The target is a proteic killer suppression protein from Bacillota, or possibly one domain of it: MIVVIKNKKLEKIINDRNKLIRKYGPENAKLIIRRLNELKAADSLGIIVEYRIGRCHSLSGDLNGKYALDLDHPDRLIIKPVFEANTDFSKLDLYEVKEVIIEEVKDYHD

The starting binder is an antibody Fv: VH: EVQLVESGGGLVQPGGSLRLSCAASGYTFSKFAIHWVRQAPGKGLEWIGGIAPVDGSPIFSPKFKGRFTISADTSKNTAYLQMNSLRAEDTAVYYCARRVIDRPLDYWGQGTLVTVSS VL: DIQMTQSPSSLSASVGDRVTITCRASSSIYDSFLHWYQQKPGKAPKLLIYSASKLQSGVPSRFSGSRSGTDFTLTISSLQPEDFATYYCQQDYYPFTFGQGTKVEIK

Folding the sequences together gives this model.
Amino acid sequence: MIVVIKNKKLEKIINDRNKLIRKYGPENAKLIIRRLNELKAADSLGIIVEYRIGRCHSLSGDLNGKYALDLDHPDRLIIKPVFEANTDFSKLDLYEVKEVIIEEVKDYHD
Amino acid sequence: EVQLVESGGGLVQPGGSLRLSCAASGYTFSKFAIHWVRQAPGKGLEWIGGIAPVDGSPIFSPKFKGRFTISADTSKNTAYLQMNSLRAEDTAVYYCARRVIDRPLDYWGQGTLVTVSS
Amino acid sequence: DIQMTQSPSSLSASVGDRVTITCRASSSIYDSFLHWYQQKPGKAPKLLIYSASKLQSGVPSRFSGSRSGTDFTLTISSLQPEDFATYYCQQDYYPFTFGQGTKVEIK
Repeated sequence: MIVVIKNKKLEKIINDRNKLIRKYGPENAKLIIRRLNELKAADSLGIIVEYRIGRCHSLSGDLNGKYALDLDHPDRLIIKPVFEANTDFSKLDLYEVKEVIIEEVKDYHD
Repeated sequence: EVQLVESGGGLVQPGGSLRLSCAASGYTFSKFAIHWVRQAPGKGLEWIGGIAPVDGSPIFSPKFKGRFTISADTSKNTAYLQMNSLRAEDTAVYYCARRVIDRPLDYWGQGTLVTVSS
Repeated sequence: DIQMTQSPSSLSASVGDRVTITCRASSSIYDSFLHWYQQKPGKAPKLLIYSASKLQSGVPSRFSGSRSGTDFTLTISSLQPEDFATYYCQQDYYPFTFGQGTKVEIK
């Protein structure tokens, strides 16, 4: 599916191996690239969550409507689904989600 | 009202084949996965596999990969379990159940009995 | 594969008793992956608790779920006649696995 990085600063870090390692460390750098490749290869967000790729799960509270994939514990890759404008967000159909936004790397406990 | 109805169970000889159906109603079929779970007489629950009807790509327990196939027909709101090379240990009640991605198997059918014996 | 080990395999209890059933995961899982089902004889399983501690719609508040480390617990605070059943935990990281079940019988 289509994977978009939230902003130019994060995009520059992710696309430069040395910056990525410097910012997040070598294990997180490896796992971030793996998660990006897994997301790009999947047909939809529904497949990612159904197969628990990266132990993907929905978030709550301030991160409601977003999803986490595992990085090097305790860090997570936070992603946001992109819906078509006429989609009822309260009736999530993740099999129709064909695009996600990479938002941040965060220390998040479920 | 959400309903799942299994059918196609019965008596079959070892080495035989059988196709089970799971007819779904009361919800938008394409928005949920359908999973198959079996229970041998007096035994616990065993996950077989599932399918997301939109993508048509099944997922299987490693134990059943190669002998069983899972498919869905969205025009009929029906999922299928094709069982081949059946053995006596495949004797069980076979359930289909609906899966919401952030929640587990929330609605189950009442099951269909498959008996594999000579 | 993640194995789910339930204890006890069976128990006998009286109406009004507090009942505790434990399910141990062989490796760490998120709460959102752990679910509890009730099954009465001759019937399909019914979802009780999802994501370790969340009650399914229509499930009485005497049912609760919690966790400590890799141990997940289903508690019935005051057992009712309709609660005599077999209880299963299930985890939904691939491949999906169930605990072997805990039969709750009348004393």

The site combines a helical patch (Gly46, Ile47, Val49, Glu50, Tyr51, Leu94, Tyr95) with loop residues such as Arg52, Arg55, His57, Ser58 and Lys91, and strand residues including Asp70 and Arg76. Numbering runs sequentially along each chain. All structures and changes in binding here are computed, and none has been measured.

Q: What happens with heavy-chain S57G in CDR-H2 and D102N in CDR-H3?

A: The pair is predicted to diminish binding. It removes a hydroxyl and a negative charge, but neither this candidate nor the starting antibody can be placed reliably on the target, so contacts offer no explanation.

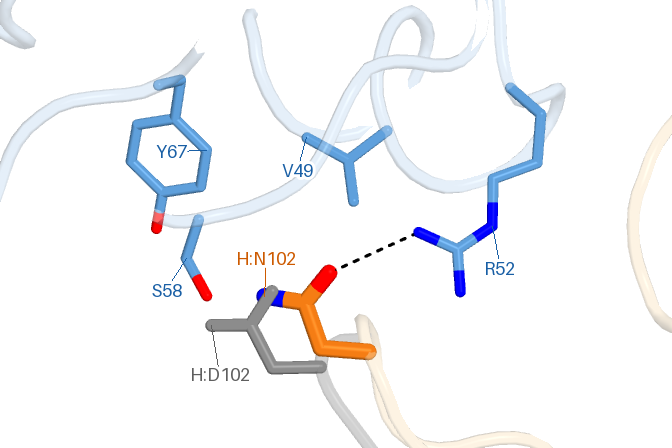
Heavy-chain D102N, with the old side chain gray, the new one orange, and target Val49, Arg52, Ser58 and Tyr67 blue. The close-ups each come from a single predicted structure, whose polar contacts are dashed; the description keeps to bonds found in a majority of the models.

Q: What about heavy-chain I101F in CDR-H3?

A: Computed binding goes up, making this the current lead. The antibody now takes a defined position, with Phe101 against target Gly46, Val49, Asp93, Leu94 and Tyr95. A broad aromatic ring probably fills this largely hydrophobic patch better than branched isoleucine.

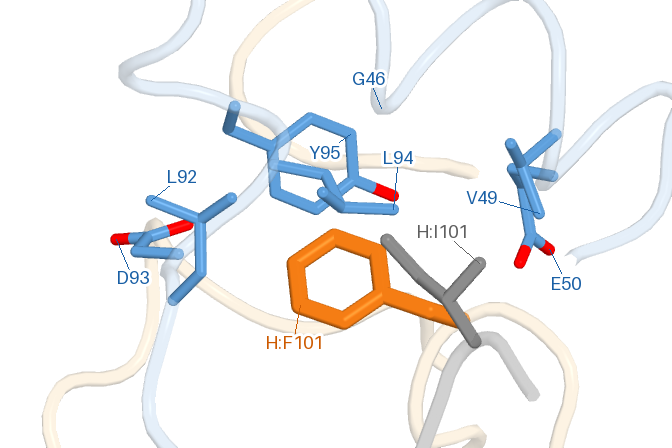
Heavy-chain I101F among target Gly46, Val49, Leu94 and Tyr95.

Q: How do heavy-chain S30T in CDR-H1 and F101L fare?

A: Predicted affinity is much lower, and the lead stands. The antibody no longer has a reliable placement. Ser30 only grazes target Tyr95, so losing the well-packed Phe101 ring is the likelier cause.

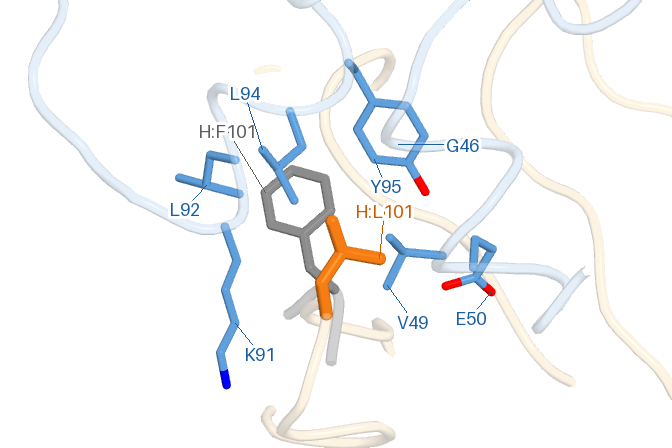
Heavy-chain F101L with target Gly46, Val49, Leu94 and Tyr95.

Q: What does light-chain Y94M do in CDR-L3?

A: Computed binding holds about steady, and the swap is not kept. Tyrosine hydrogen-bonds to target Glu50 and rests against Glu50, Tyr51 and Arg52, while methionine retains only Tyr51. The tyrosine's extra contacts appear dispensable.

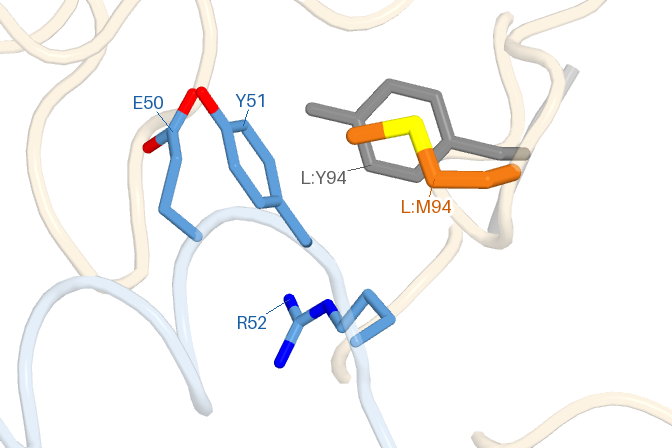
Light-chain Y94M beside target Glu50, Tyr51 and Arg52.

Q: And heavy-chain D55G in CDR-H2?

A: This swap is predicted to boost binding and joins the lead. Asp55 contacts target Ile47 but sits near the similarly negative Asp43, whereas glycine just brushes both. Relief of that repulsion plausibly outweighs losses elsewhere, including a hydrogen bond from light-chain Tyr94 to target Glu50.

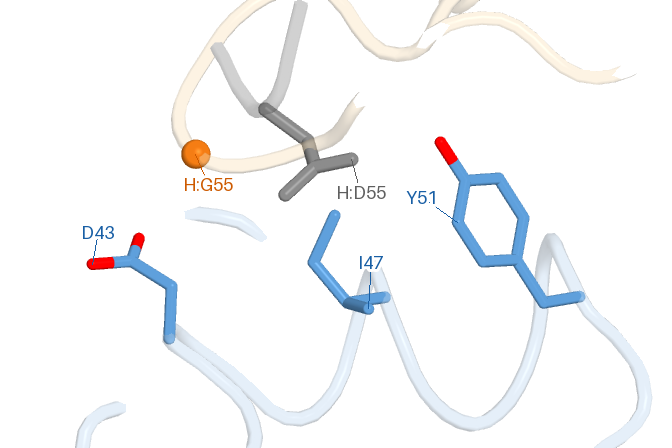
Heavy-chain D55G near target Asp43, Ile47 and Tyr51.

Q: What comes of heavy-chain K31R in CDR-H1 with light-chain Y94Q?

A: Predicted affinity is higher, and both carry forward. Arg31 keeps lysine's contact with target Asp93 and adds a hydrogen bond to the Lys91 backbone. Gln94 bonds to the backbone of target Tyr51, replacing a tyrosine that by now has no stable contact. Either new bond could account for the gain.

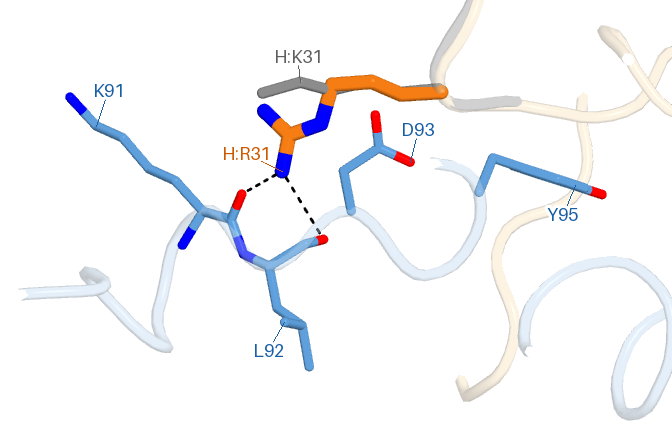
Heavy-chain K31R alongside target Lys91, Leu92, Asp93 and Tyr95.

Q: How about heavy-chain I59Y in CDR-H2 with light-chain Y30A in CDR-L1?

A: Computed binding goes down sharply, so neither stays. Tyr59 preserves isoleucine's contact with target Tyr51 and adds hydrogen bonds to Glu50. Ala30, however, touches only target Asp110, giving up tyrosine's packing against Arg55 and His57 and its bonds to Asp70 and Arg76. That loss probably dominates, although neighbouring contacts also rearrange.

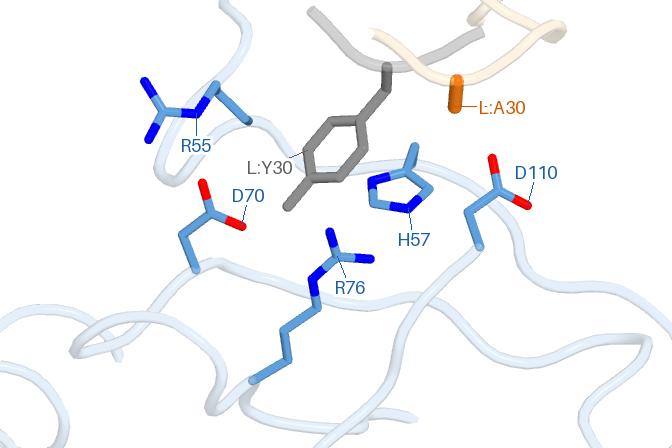
Light-chain Y30A with target Arg55, His57, Asp70, Arg76 and Asp110.

Q: What follows from heavy-chain D102E with light-chain Y93A in CDR-L3?

A: Together they are predicted to boost binding, giving a new lead. Glu102, one carbon longer than aspartate, keeps the hydrogen bond to target Ser58, adds another to its backbone and reaches His57. Ala93 surrenders most of tyrosine's contact with target Arg52 and Arg55. Glutamate's reach is an appealing explanation, but neither swap is tested alone.

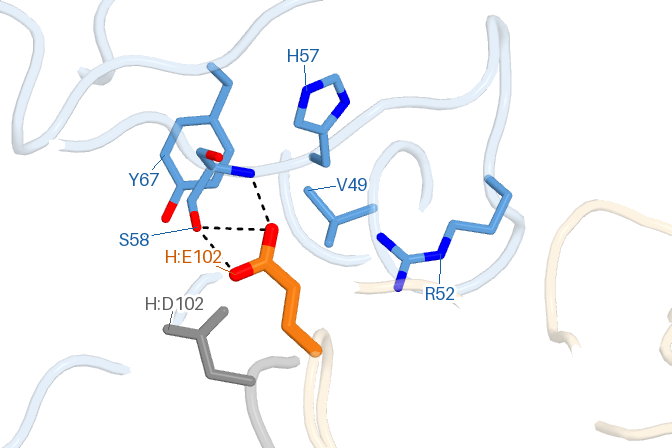
Heavy-chain D102E near target Arg52, His57 and Ser58.

Q: What is the effect of heavy-chain S57T?

A: Predicted affinity is essentially unchanged, and serine stays. Both residues bond to target Tyr51 through their own backbone, which presumably makes the added methyl group unimportant.

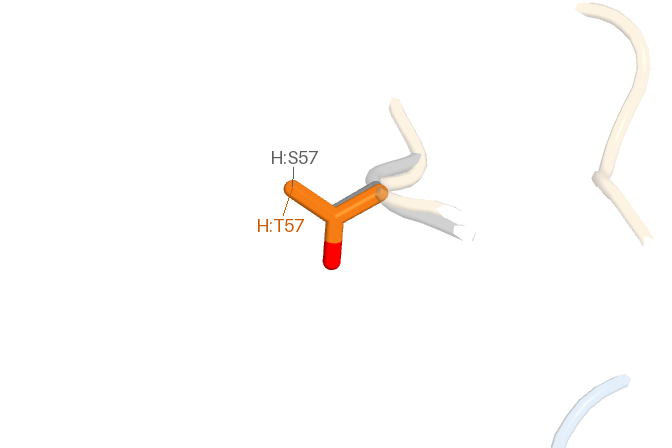
Heavy-chain S57T, with no target residue near enough to draw.

Q: How does a candidate with heavy-chain G56A in CDR-H2 and light-chain Y30F compare?

A: Its predicted affinity is lower, and it is set aside. Ala56 makes fuller contact than glycine with target Ile47 and Tyr51. Phe30 still lies against target Arg55 and His57, but without a hydroxyl it loses the hydrogen bonds to Asp70 and Arg76. Those bonds seem to matter, though the alanine may contribute.

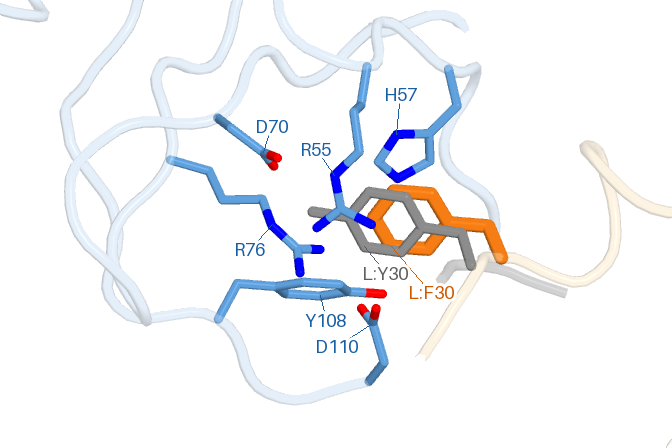
Light-chain Y30F among target Arg55, His57, Asp70 and Arg76.

Q: What about heavy-chain F101G with light-chain F33Y in CDR-L1?

A: These swaps are predicted to diminish binding greatly, and both are dropped. Glycine only skims the target patch that Phe101 fills, and the backbone bond to Glu50 disappears. Tyr33 gains a bond to the backbone of target Arg55 but loses contact with His57. The vacated hydrophobic patch is the likelier problem.

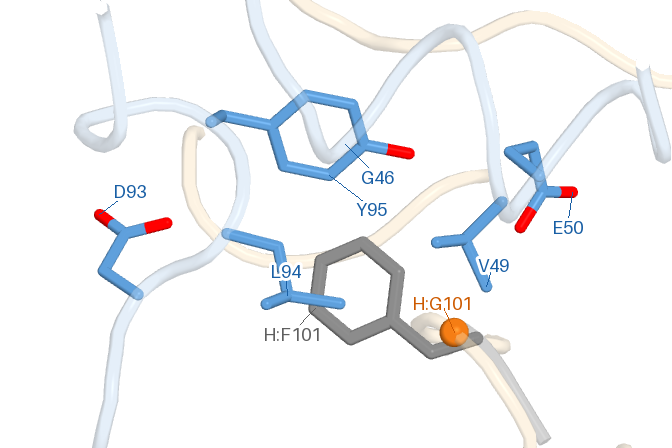
Heavy-chain F101G facing target Gly46, Val49, Glu50, Leu94 and Tyr95.

Q: What do light-chain S28D in CDR-L1 and D92F in CDR-L3 do?

A: Computed binding goes down steeply, leaving the lead in place. Ser28's backbone bond to target Arg55 and Asp92's salt bridge to target Arg52 both vanish. The antibody sits differently, and neither replacement finds a lasting contact. Removing the arginine's charge partner may be what unsettles it.

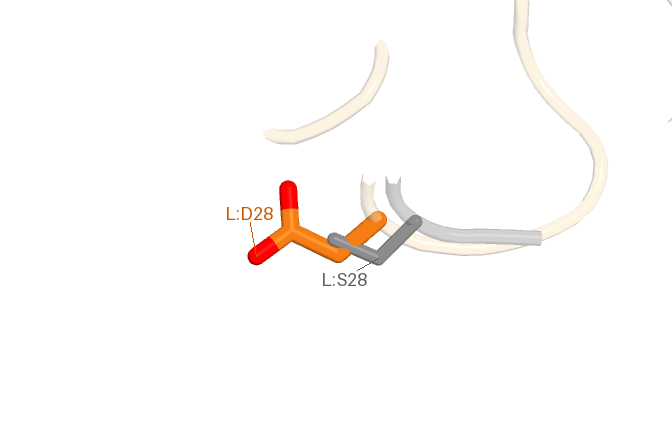
Light-chain S28D, with the old binder overlaid on the new pose and no target residue within drawing distance.

Q: And heavy-chain G56M with light-chain A93L?

A: Predicted affinity is lower, so neither is adopted. Met56 loses glycine's faint contacts with target Ile47 and Tyr51, while Leu93 restores packing against target Arg52 and Arg55. The contacts give no clear cause, though CDR-H2 may need glycine's backbone flexibility here.

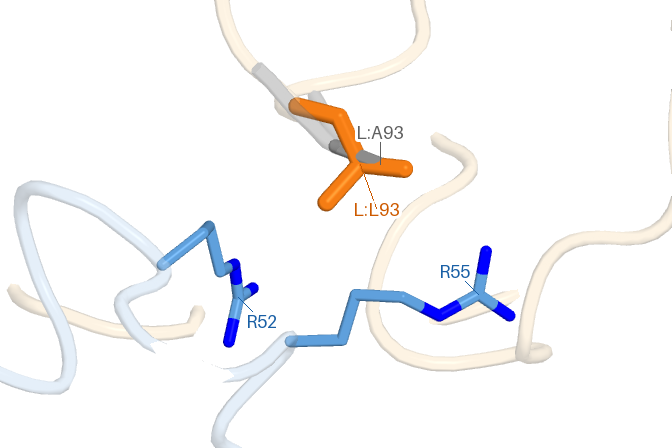
Light-chain A93L beside target Arg52 and Arg55.

Q: How does heavy-chain V54I in CDR-H2 fare?

A: Computed binding hardly moves, and valine remains. Both side chains merely graze target Asp43, Ile47 and Tyr95, so the extra carbon seems to have little to grip.

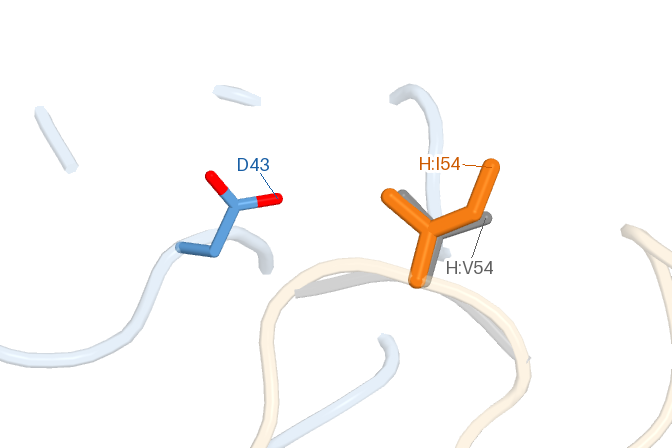
Heavy-chain V54I near target Asp43.

Q: What happens with heavy-chain F101I and E102G together?

A: Predicted affinity is far lower, and the lead is unchanged. The antibody shifts, with Ile101 meeting target Asp43 and Lys98 instead of the hydrophobic patch. Gly102 loses glutamate's hold on target His57 and Ser58. CDR-H3 appears to lose adjacent anchors at once.

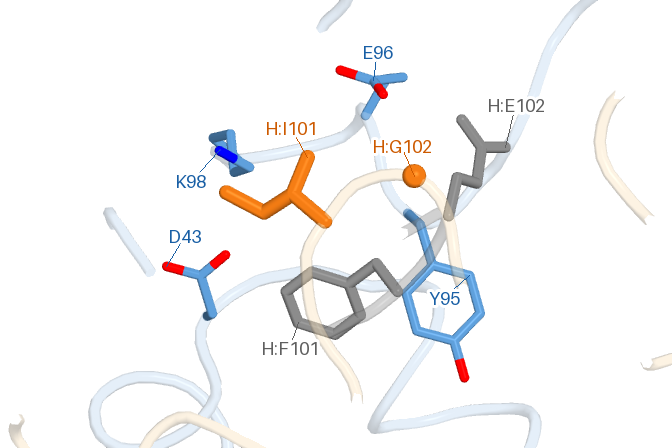
Heavy-chain F101I and E102G with target Asp43, Tyr95, Glu96 and Lys98, the old binder overlaid on the new pose.

Q: What comes of heavy-chain V100Y and R103Y in CDR-H3?

A: Computed binding goes up, and this candidate takes the lead. Where valine only brushes target Glu50, the longer Tyr100 hydrogen-bonds to the backbone of target Leu92. Position 103 has no persistent contact before or after, while heavy-chain Glu102 gains a backbone bond to target Arg52. The new bonds may help, as may shedding a positive charge near an arginine-rich site.

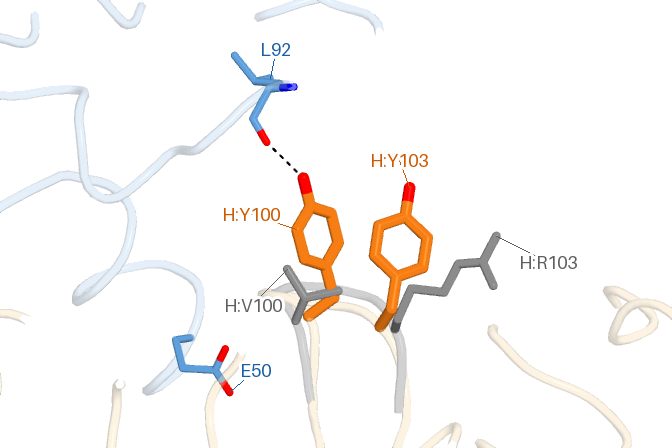
Heavy-chain V100Y and R103Y with target Glu50 and Leu92.

That candidate is the best overall, with a confidently modelled interface and far higher predicted affinity than the start. It carries heavy-chain K31R, D55G, V100Y, I101F, D102E and R103Y, plus light-chain Y93A and Y94Q: VH: EVQLVESGGGLVQPGGSLRLSCAASGYTFSRFAIHWVRQAPGKGLEWIGGIAPVGGSPIFSPKFKGRFTISADTSKNTAYLQMNSLRAEDTAVYYCARRYFEYPLDYWGQGTLVTVSS VL: DIQMTQSPSSLSASVGDRVTITCRASSSIYDSFLHWYQQKPGKAPKLLIYSASKLQSGVPSRFSGSRSGTDFTLTISSLQPEDFATYYCQQDAQPFTFGQGTKVEIK

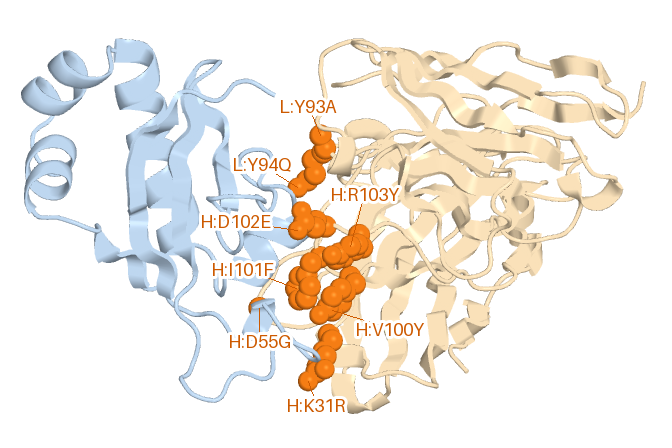
The final complex, with the target pale blue, the binder pale orange and side chains that differ from the start as orange spheres.

For this target, the predictions favor an aromatic anchor surrounded by polar contacts. The clearest preference is phenylalanine at heavy-chain 101, against target Gly46, Leu94 and Tyr95. Beside it, a long acidic side chain at 102 reaches target Arg52 and Ser58. Heavy-chain His35 and Arg99, never varied, engage target Glu50, while CDR-H2 lies against target Tyr51 and prefers glycine to aspartate at its position 55.

On the light chain, the predictions favor a ring with a hydroxyl at 30, facing target Arg55, His57 and Asp70, and an acid at 92 to pair with target Arg52. Side chains that hydrogen-bond to the target's backbone also accompany predicted gains: heavy-chain Arg31 and Tyr100, and light-chain Gln94. These preferences, like that at 102, rest on paired swaps and are less certain.

The predictions argue against small or aliphatic residues at heavy-chain 101, negative charge near target Asp43, and stripping the polar groups from light-chain 30 or 92. More tentatively, heavy-chain Gly56 is best left alone, while modestly enlarging heavy-chain 54 or 57 brings no computed benefit.